# Fitting a minibinder to holo-[acyl-carrier-protein] synthase

This site on holo-[acyl-carrier-protein] synthase from Paenibacillaceae mixes oily side chains with charged ones. A binder has to cover methionine, isoleucine and phenylalanine while leaving the nearby arginines and glutamates either a polar partner or access to water.

The target sequence: MIIGIGHDLVEIARIERILQGHTAEMFIRRILTEEEIALAPAGGKRLAEYAAGRFAVKEAVSKALGCGIGAAVRFIDIHVLPDRLGKPTCTLSARAWERLGLDPSATRIHVTITHERGFASAFAVAERR

The starting minibinder, 87 residues long: MSRRERVGRGLLKMSLDELRDLYEMFEGREVTERDIRAAEEHVEEAKEWLRENNREVYEEVKGEEDLARVYLKRRLLEIAKNLDEEQ

Computed backbone of the complex, before any changes:
């Protein structure tokens, strides 16, 4: 059963401008988990593309869950890591599962990320099994 | 240098448009007129908070008449402070 669907689109240049300024580290720590930071490109345009993709998909997931980014689900509560084939996968922190009242063993979140024409685009589908 | 100090230096002299854009990226939503109006009754508390948490930003805003600029700088520095405390 589909609980919800979400989409988000973010201009990579917005992320690049933040990453070139004094708030870059705050932004990275705000939106990426430690594991996501460990996998991130070192810097430059590739880091901006990576961060934009993660931002877009986390916004999309929050929309699919129906809550938006906020007190129940923060950016760092949404975990987006590649599988063996490099495909993005998504789960939530224990805190977020609890605050949403959702069963992590019965809830699946499917995501996809695309970069095109200077944008990161992401879709999310939340389903209950 | 603390995250709060670094962020504060980055906020000096930012335009209102730049502050709103940064807020949107950090909060995942736009600042609203309702946010600003709600903050108006607490503007002196916000300035005092800034005085305690970032003196450079406080000196910039202590005579500021644009409440949106005071609110956005207070909010962004509050986020930075919370991130420092989570480490």
């Amino acid at each position: 059963m589909i609980i919800g669907i979400g989409h988000d689109l973010v201009e990579i240049a917005r992320i690049e401008r933040i990453l070139q300024g004094h708030t870059a580290e705050m932004f990275i720590r705000r939106i990426l988990t430690e594991e996501e930071i460990a996998l991130a490109p070192a810097g430059g345009k590739r880091l901006a593309e990576y961060a934009a993709g993660r931002f877009a998909v986390k916004e999309a997931v929050s929309k699919a869950l129906g809550c938006g980014i906020g007190a129940a689900v923060r950016f760092i509560d949404i975990h987006v890591l590649p599988d063996r084939l490099g495909k993005p996968t998504c789960t939530l922190s224990a805190r977020a599962w609890e605050r949403l009242g959702l069963d992590p063993s019965a809830t699946r979140i499917h995501v996809t990320i695309t970069h095109e024409r200077g944008f990161a685009s992401a879709f999310a589908v939340a389903e209950r099994r | 240098m603390s995250r709060r100090e670094r962020v504060g230096r980055g906020l000096l002299k930012m335009s209102l448009d730049e502050l709103r854009d940064l807020y949107e990226m950090f909060e995942g939503r736009e600042v609203t007129e309702r946010d600003i109006r709600a903050a108006e009754e607490h503007v002196e508390e916000a300035k005092e908070w800034l005085r305690e948490n970032n003196r450079e930003v406080y000196e910039e805003v202590k005579g500021e008449e644009d409440l949106a600029r005071v609110y956005l700088k207070r909010r962004l520095l509050e986020i930075a402070k919370n991130l420092d405390e989570e480490q």

All structures and binding effects described here are computed rather than measured. Each mutant is compared with the parent sequence, meaning the best design so far, and its replacements carry forward only if it becomes the new parent. Residues belong to the binder unless identified as the target's.

## Mutant 1: p.Gly28Gln

Gly28 sits in a loop and grazes target Glu59 and Phe75. The replacement p.Gly28Gln is predicted to weaken binding. No reliable bound arrangement emerges, so the cause is uncertain, but the loop may need glycine's small size or flexibility.

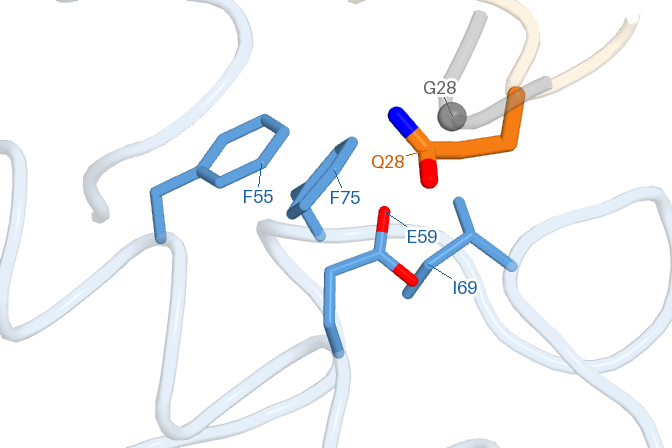
The p.Gly28Gln site, with the old residue in gray, the new one in orange and target Phe55, Glu59, Ile69 and Phe75 in blue. Each close-up shows one of several predicted models, with close polar atoms joined by dashes; the text follows the consensus of the predictions, so the two can differ.

## Mutant 2: p.Leu76Tyr and p.Gln87His

Leu76 in helix 6 brushes target Met26, while the terminal Gln87 has no steady partner. With p.Leu76Tyr and p.Gln87His, computed binding comes out weaker than for the parent sequence. The mutant cannot be placed with confidence, and the two effects cannot be separated.

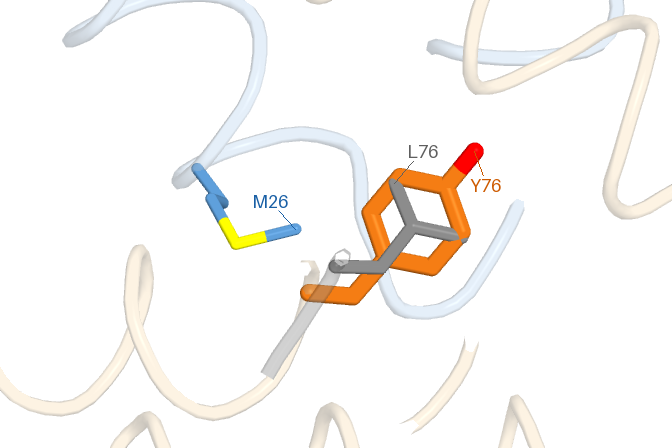
The p.Leu76Tyr site with target Met26.

## Mutant 3: p.Asp21Asn

Asp21 in helix 2 forms a salt bridge with target Arg14. The predicted outcome of p.Asp21Asn is a gain in binding, and this mutant becomes the parent sequence.

The neutral Asn21 only skims target Arg14. Glu24 also loses its salt bridge to that arginine, and Arg3 comes away from target Met26. These contacts do not explain the gain.

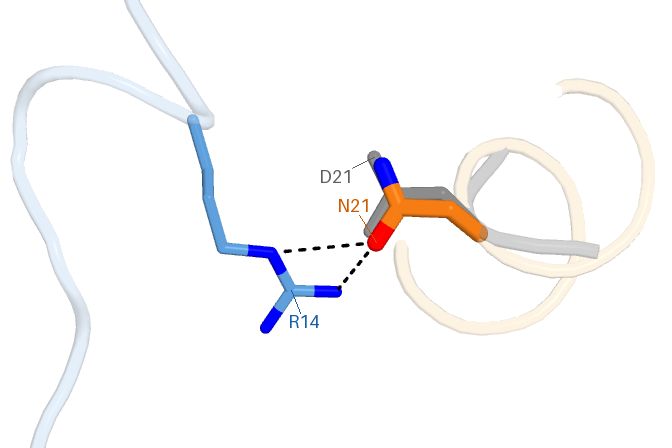
The p.Asp21Asn site with target Arg14.

## Mutant 4: p.Val7Lys

Val7 in helix 1 rests against target Thr23 and Met26. The replacement p.Val7Lys is predicted to weaken binding sharply. No dependable complex emerges, but a long, charged side chain probably suits this spot poorly, since burying it means stripping away water.

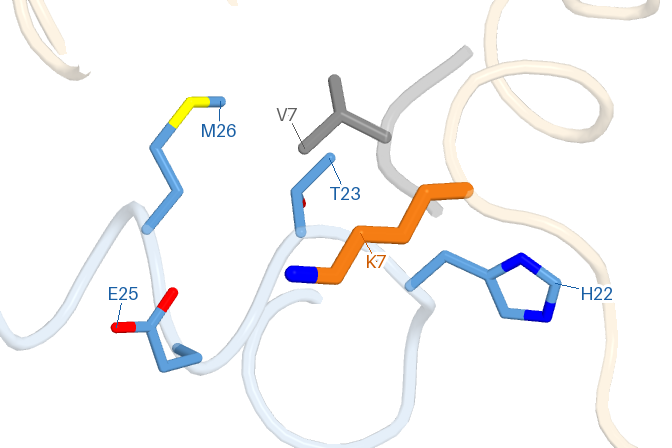
The p.Val7Lys mutant laid onto the parent's pose, with target His22, Thr23, Glu25 and Met26.

## Mutant 5: p.Glu27Met and p.Glu86Asp

Glu27 in helix 2 makes a salt bridge with target Arg30, and Glu86 in helix 6 just reaches target Arg74. With p.Glu27Met and p.Glu86Asp, modelled binding comes out far weaker than for the parent sequence.

Met27 only grazes target Arg30 and Ile69, while Asp86 gains a salt bridge to target Arg74. Leu83 takes over from Ile79 against target Arg30. Rearrangement around Arg30 may be costly, though neither replacement is tested alone.

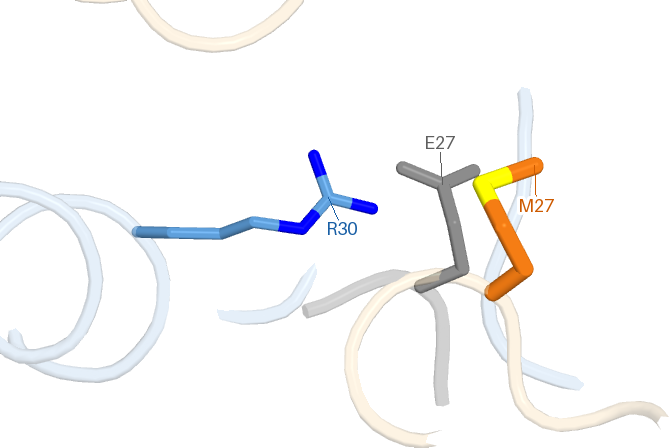
The p.Glu27Met site with target Arg30.

## Mutant 6: p.Phe26Met

Phe26 in helix 2 lies against target Thr23, Met26, Phe27 and Arg30, and its backbone hydrogen-bonds to that arginine. The computed outcome of p.Phe26Met is a large gain in binding, making this the new parent sequence.

The binder's Met26 keeps all those contacts except target Thr23, which Met14 now covers, and Arg6 settles against target His22. Methionine probably fills the same oily patch more flexibly than a rigid ring, letting its neighbors fit better.

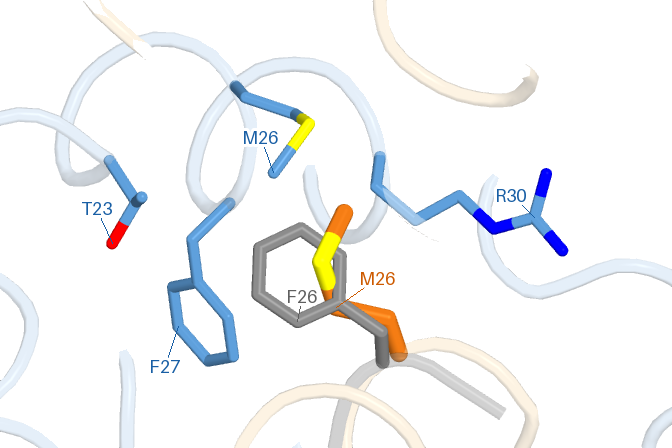
The p.Phe26Met site with target Thr23, Met26, Phe27 and Arg30.

## Mutant 7: p.Gly10Arg

Gly10 in helix 1 lightly touches target His22. The replacement p.Gly10Arg greatly weakens predicted binding. Arg10 presses on target His22 and Thr23, and Met25 gains target Ile18, but Met14 loses target Thr23. The added side chain may crowd a place where the helix needs to lie close.

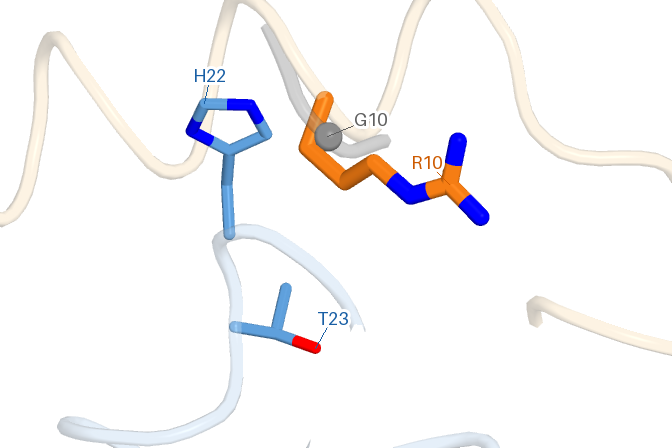
The p.Gly10Arg site with target His22 and Thr23.

## Mutant 8: p.Ala80Gly

Ala80 in helix 6 makes glancing contact with target Met26. With p.Ala80Gly, computed binding is about equal to that of the parent sequence, which is retained.

Gly80 keeps the glancing contact. Ile79 and Leu83 leave target Met26, while Arg3 packs against target Glu25 and Arg29, and Leu22 against target Phe27. These shifts may cancel out.

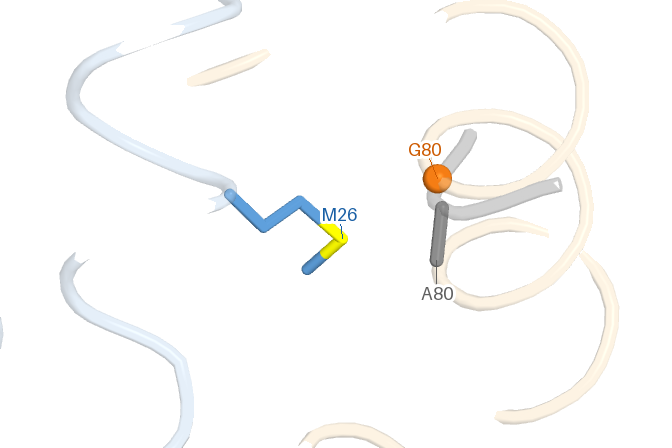
The p.Ala80Gly site with target Met26.

## Mutant 9: p.Arg9Asn and p.Ala80Phe

Arg9 in helix 1 skims target His22, as Ala80 does target Met26. The predicted outcome of p.Arg9Asn with p.Ala80Phe is a large loss of binding.

Asn9 has no lasting contact. Phe80 covers target Thr23 and Met26, which lose Met14 and Ile79 respectively, although helix 2 gains contacts with target Arg14 and Ile18. The ring may displace better-fitting neighbors, but Asn9 could share the blame.

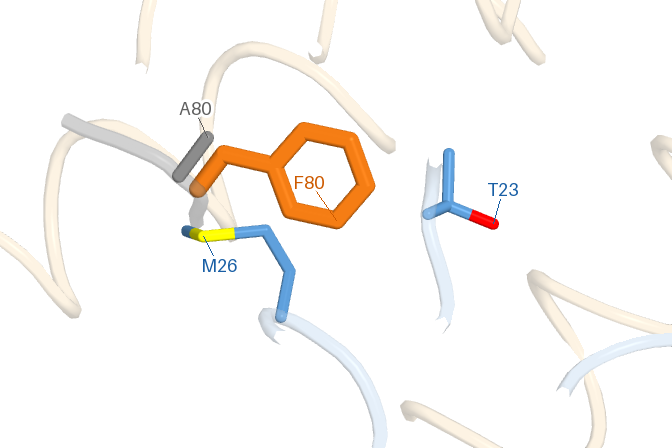
The p.Ala80Phe site with target Thr23 and Met26.

## Mutant 10: p.Val7Tyr

In the current parent, Val7 leans on target Met26. The replacement p.Val7Tyr is expected to weaken binding severely. Tyr7 meets target Glu25 and Met26 and hydrogen-bonds to target Arg29. Some other contacts appear too, but Arg6, Met14 and Leu83 lose target His22, Thr23 and Met26 respectively. The bulk probably shifts how the binder sits.

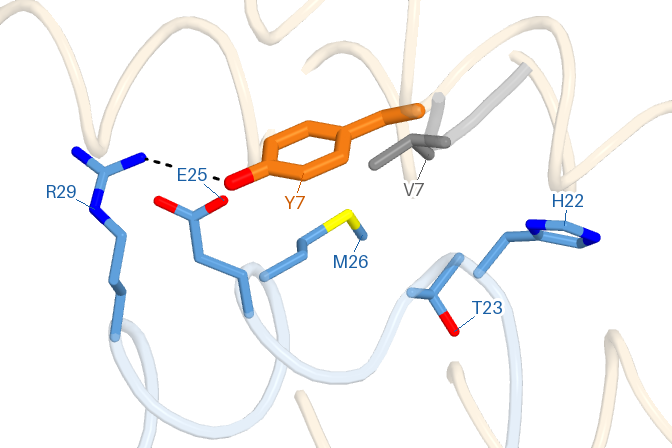
The p.Val7Tyr site with target His22, Thr23, Glu25, Met26 and Arg29.

## Mutant 11: p.Met25Gly

Met25 in helix 2 nestles among target Arg14, Ile15, Phe27 and Phe55. With p.Met25Gly, predicted binding comes out far weaker than for the parent sequence. The bound geometry is uncertain, but removing the side chain presumably leaves a largely hydrophobic pocket empty.

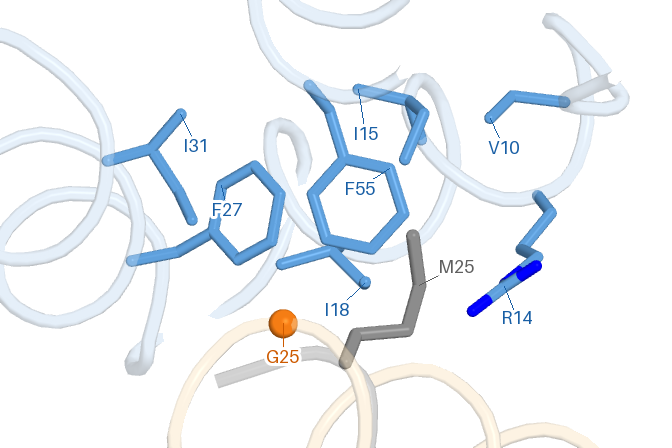
The p.Met25Gly site with target residues including Arg14, Ile15, Ile18, Phe27 and Phe55.

## Mutant 12: p.Met25Trp and p.Gly28Phe

Met25 occupies that same pocket, and Gly28 brushes target Glu59, Ile69 and Phe75. The modelled outcome of p.Met25Trp with p.Gly28Phe is a large loss of binding. No trustworthy placement is found. Either ring, or both, may be too big for its space.

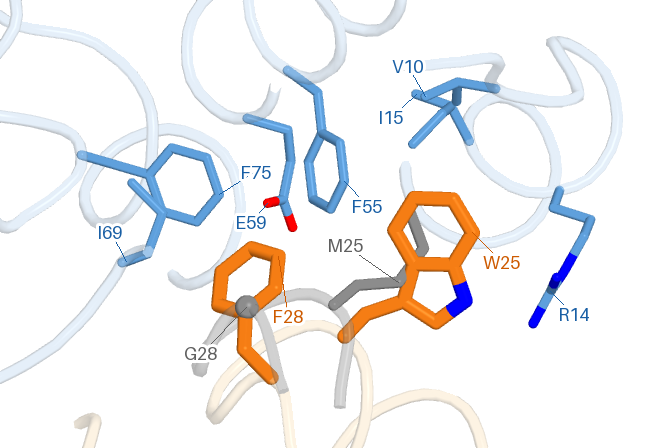
The p.Met25Trp and p.Gly28Phe sites with target residues including Ile15, Phe55, Glu59 and Phe75.

## Mutant 13: p.Glu27Phe and p.Asn82Glu

Glu27 pairs with target Arg30, while Asn82 in helix 6 has no steady target contact. Together, p.Glu27Phe and p.Asn82Glu improve predicted binding, and both enter the parent sequence.

The binder's Phe27 grazes target Arg30, Ile69 and Phe75, and Glu82 just reaches the same arginine. Glu24 regains its salt bridge to target Arg14, and Met25 returns to target Ile18. The ring may add hydrophobic cover while Glu82 restores some negative charge nearby, but neither can be credited alone.

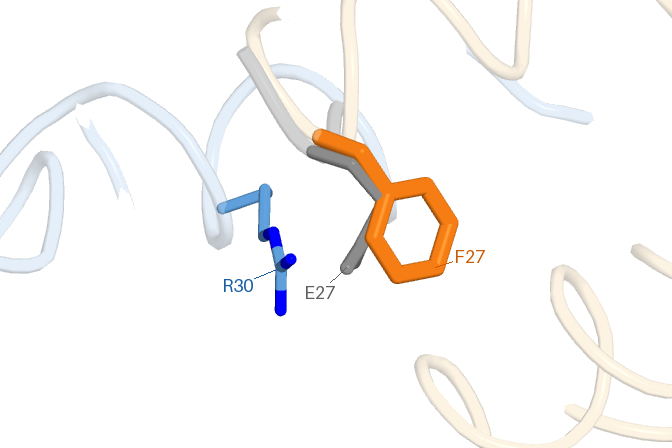
The p.Glu27Phe site with target Arg30.

## Mutant 14: p.Glu86Arg

Glu86 makes only faint contact with target Arg74. With p.Glu86Arg, computed binding comes out about equal to that of the parent sequence, so Glu86 stays. Arg86 skims target Arg29 and Ile76. Tolerance of a charge reversal suggests that this position is peripheral.

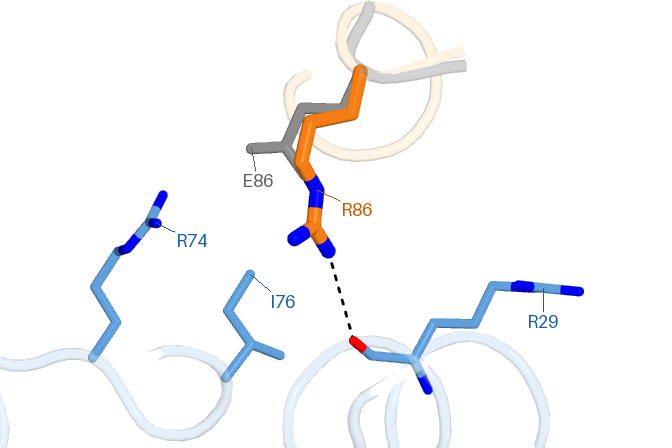
The p.Glu86Arg site with target Arg29, Arg74 and Ile76.

## Mutant 15: p.Val7Trp

Val7 still sits against target Met26. The predicted outcome of p.Val7Trp is a large loss of binding. Trp7 spreads over target Glu25, Met26 and Arg29. Despite added contacts elsewhere, Arg3 loses its salt bridge to target Glu25, and Arg6 and Met14 leave target His22 and Thr23. Like lysine and tyrosine, tryptophan seems too large here.

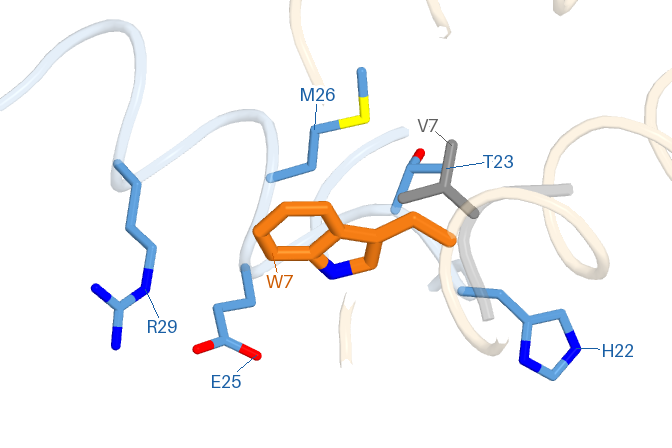
The p.Val7Trp site with target His22, Thr23, Glu25, Met26 and Arg29.

## Mutant 16: p.Arg3Met and p.Ala80Met

Arg3 in helix 1 forms a salt bridge with target Glu25, close to the like charge of target Arg29. Ala80 brushes target Met26. Combining p.Arg3Met and p.Ala80Met weakens modelled binding.

Met3 lies against target Glu25, Met26 and Arg29, and Met80 against target Met26. Leu83 and Gln87 add contacts with target Arg29, while Arg6 leaves target His22. The new packing may not repay the lost salt bridge, though Met80 could also contribute.

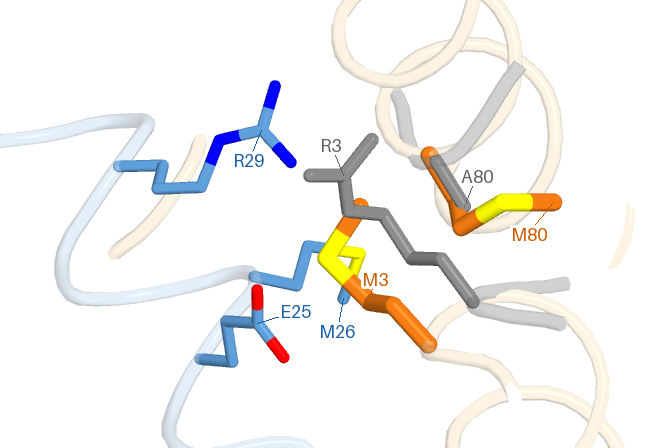
The p.Arg3Met and p.Ala80Met sites with target Glu25, Met26 and Arg29.

## Mutant 17: p.Arg3Tyr and p.Arg9Leu

Arg3 pairs with target Glu25, and Arg9 grazes target His22. With p.Arg3Tyr and p.Arg9Leu, predicted binding comes out far weaker than for the parent sequence.

Tyr3 rests on target Glu25 and Met26, hydrogen-bonding to the latter's backbone. Leu9 still grazes target His22, but Arg6 loses its packing there. The missing salt bridge is again a plausible cause, though not an isolated one.

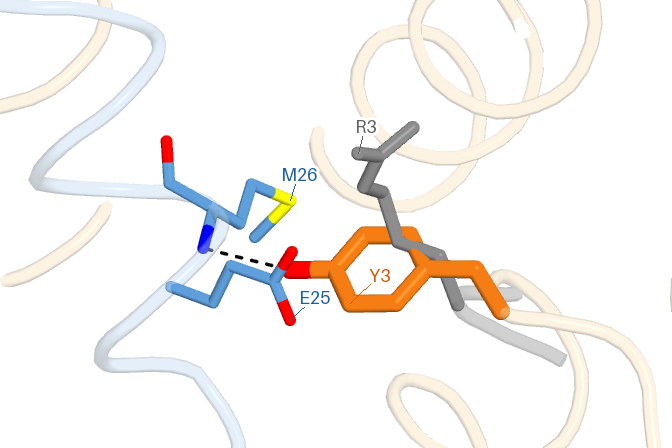
The p.Arg3Tyr site with target Glu25 and Met26.

## Mutant 18: p.Gly10Thr

Gly10 lies just within reach of target His22. The computed outcome of p.Gly10Thr is a large loss of binding. Thr10 takes over target His22 and Thr23 from Arg6 and Met14. Since arginine also fares badly, there seems to be little room here even for a modest side chain.

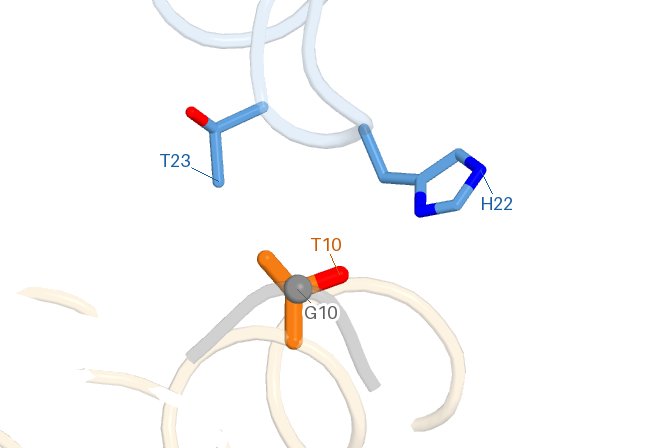
The p.Gly10Thr site with target His22 and Thr23.

## What this target wants from a binder

The best design is mutant 13, which carries p.Asp21Asn, p.Phe26Met, p.Glu27Phe and p.Asn82Glu. It is predicted to bind far better than the start, and its interface is modelled with confidence.

Its sequence: MSRRERVGRGLLKMSLDELRNLYEMMFGREVTERDIRAAEEHVEEAKEWLRENNREVYEEVKGEEDLARVYLKRRLLEIAKELDEEQ

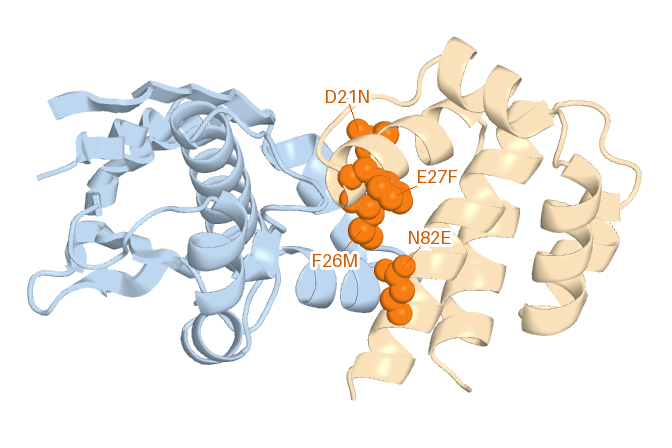
The whole final complex, with the target in pale blue, the binder in pale orange and side chains that differ from the start as orange spheres.

The predictions favor flexible hydrophobic side chains at the center: Met25 against target Ile15, Ile18, Phe27 and Phe55, and the binder's Met26 against target Met26, Phe27 and Arg30. Met14, Leu22, Ile79 and Leu83 extend this packing, while Arg6 and Lys13 lie against target His22.

Around the edge, they favor Arg3 paired with target Glu25, and a neutral Asn21 that hydrogen-bonds to target Arg14 beside the Glu24 salt bridge. The binder's Phe27 and Glu82 are favored as a pair near target Arg30.

They also favor keeping small residues small, with valine at 7, glycine at 10 and 28, and alanine or glycine at 80. The changes to avoid are added bulk at those positions, removal of the Met25 side chain and, less certainly, loss of the charge at position 3. On this surface, a larger side chain often makes new contacts at its neighbors' expense.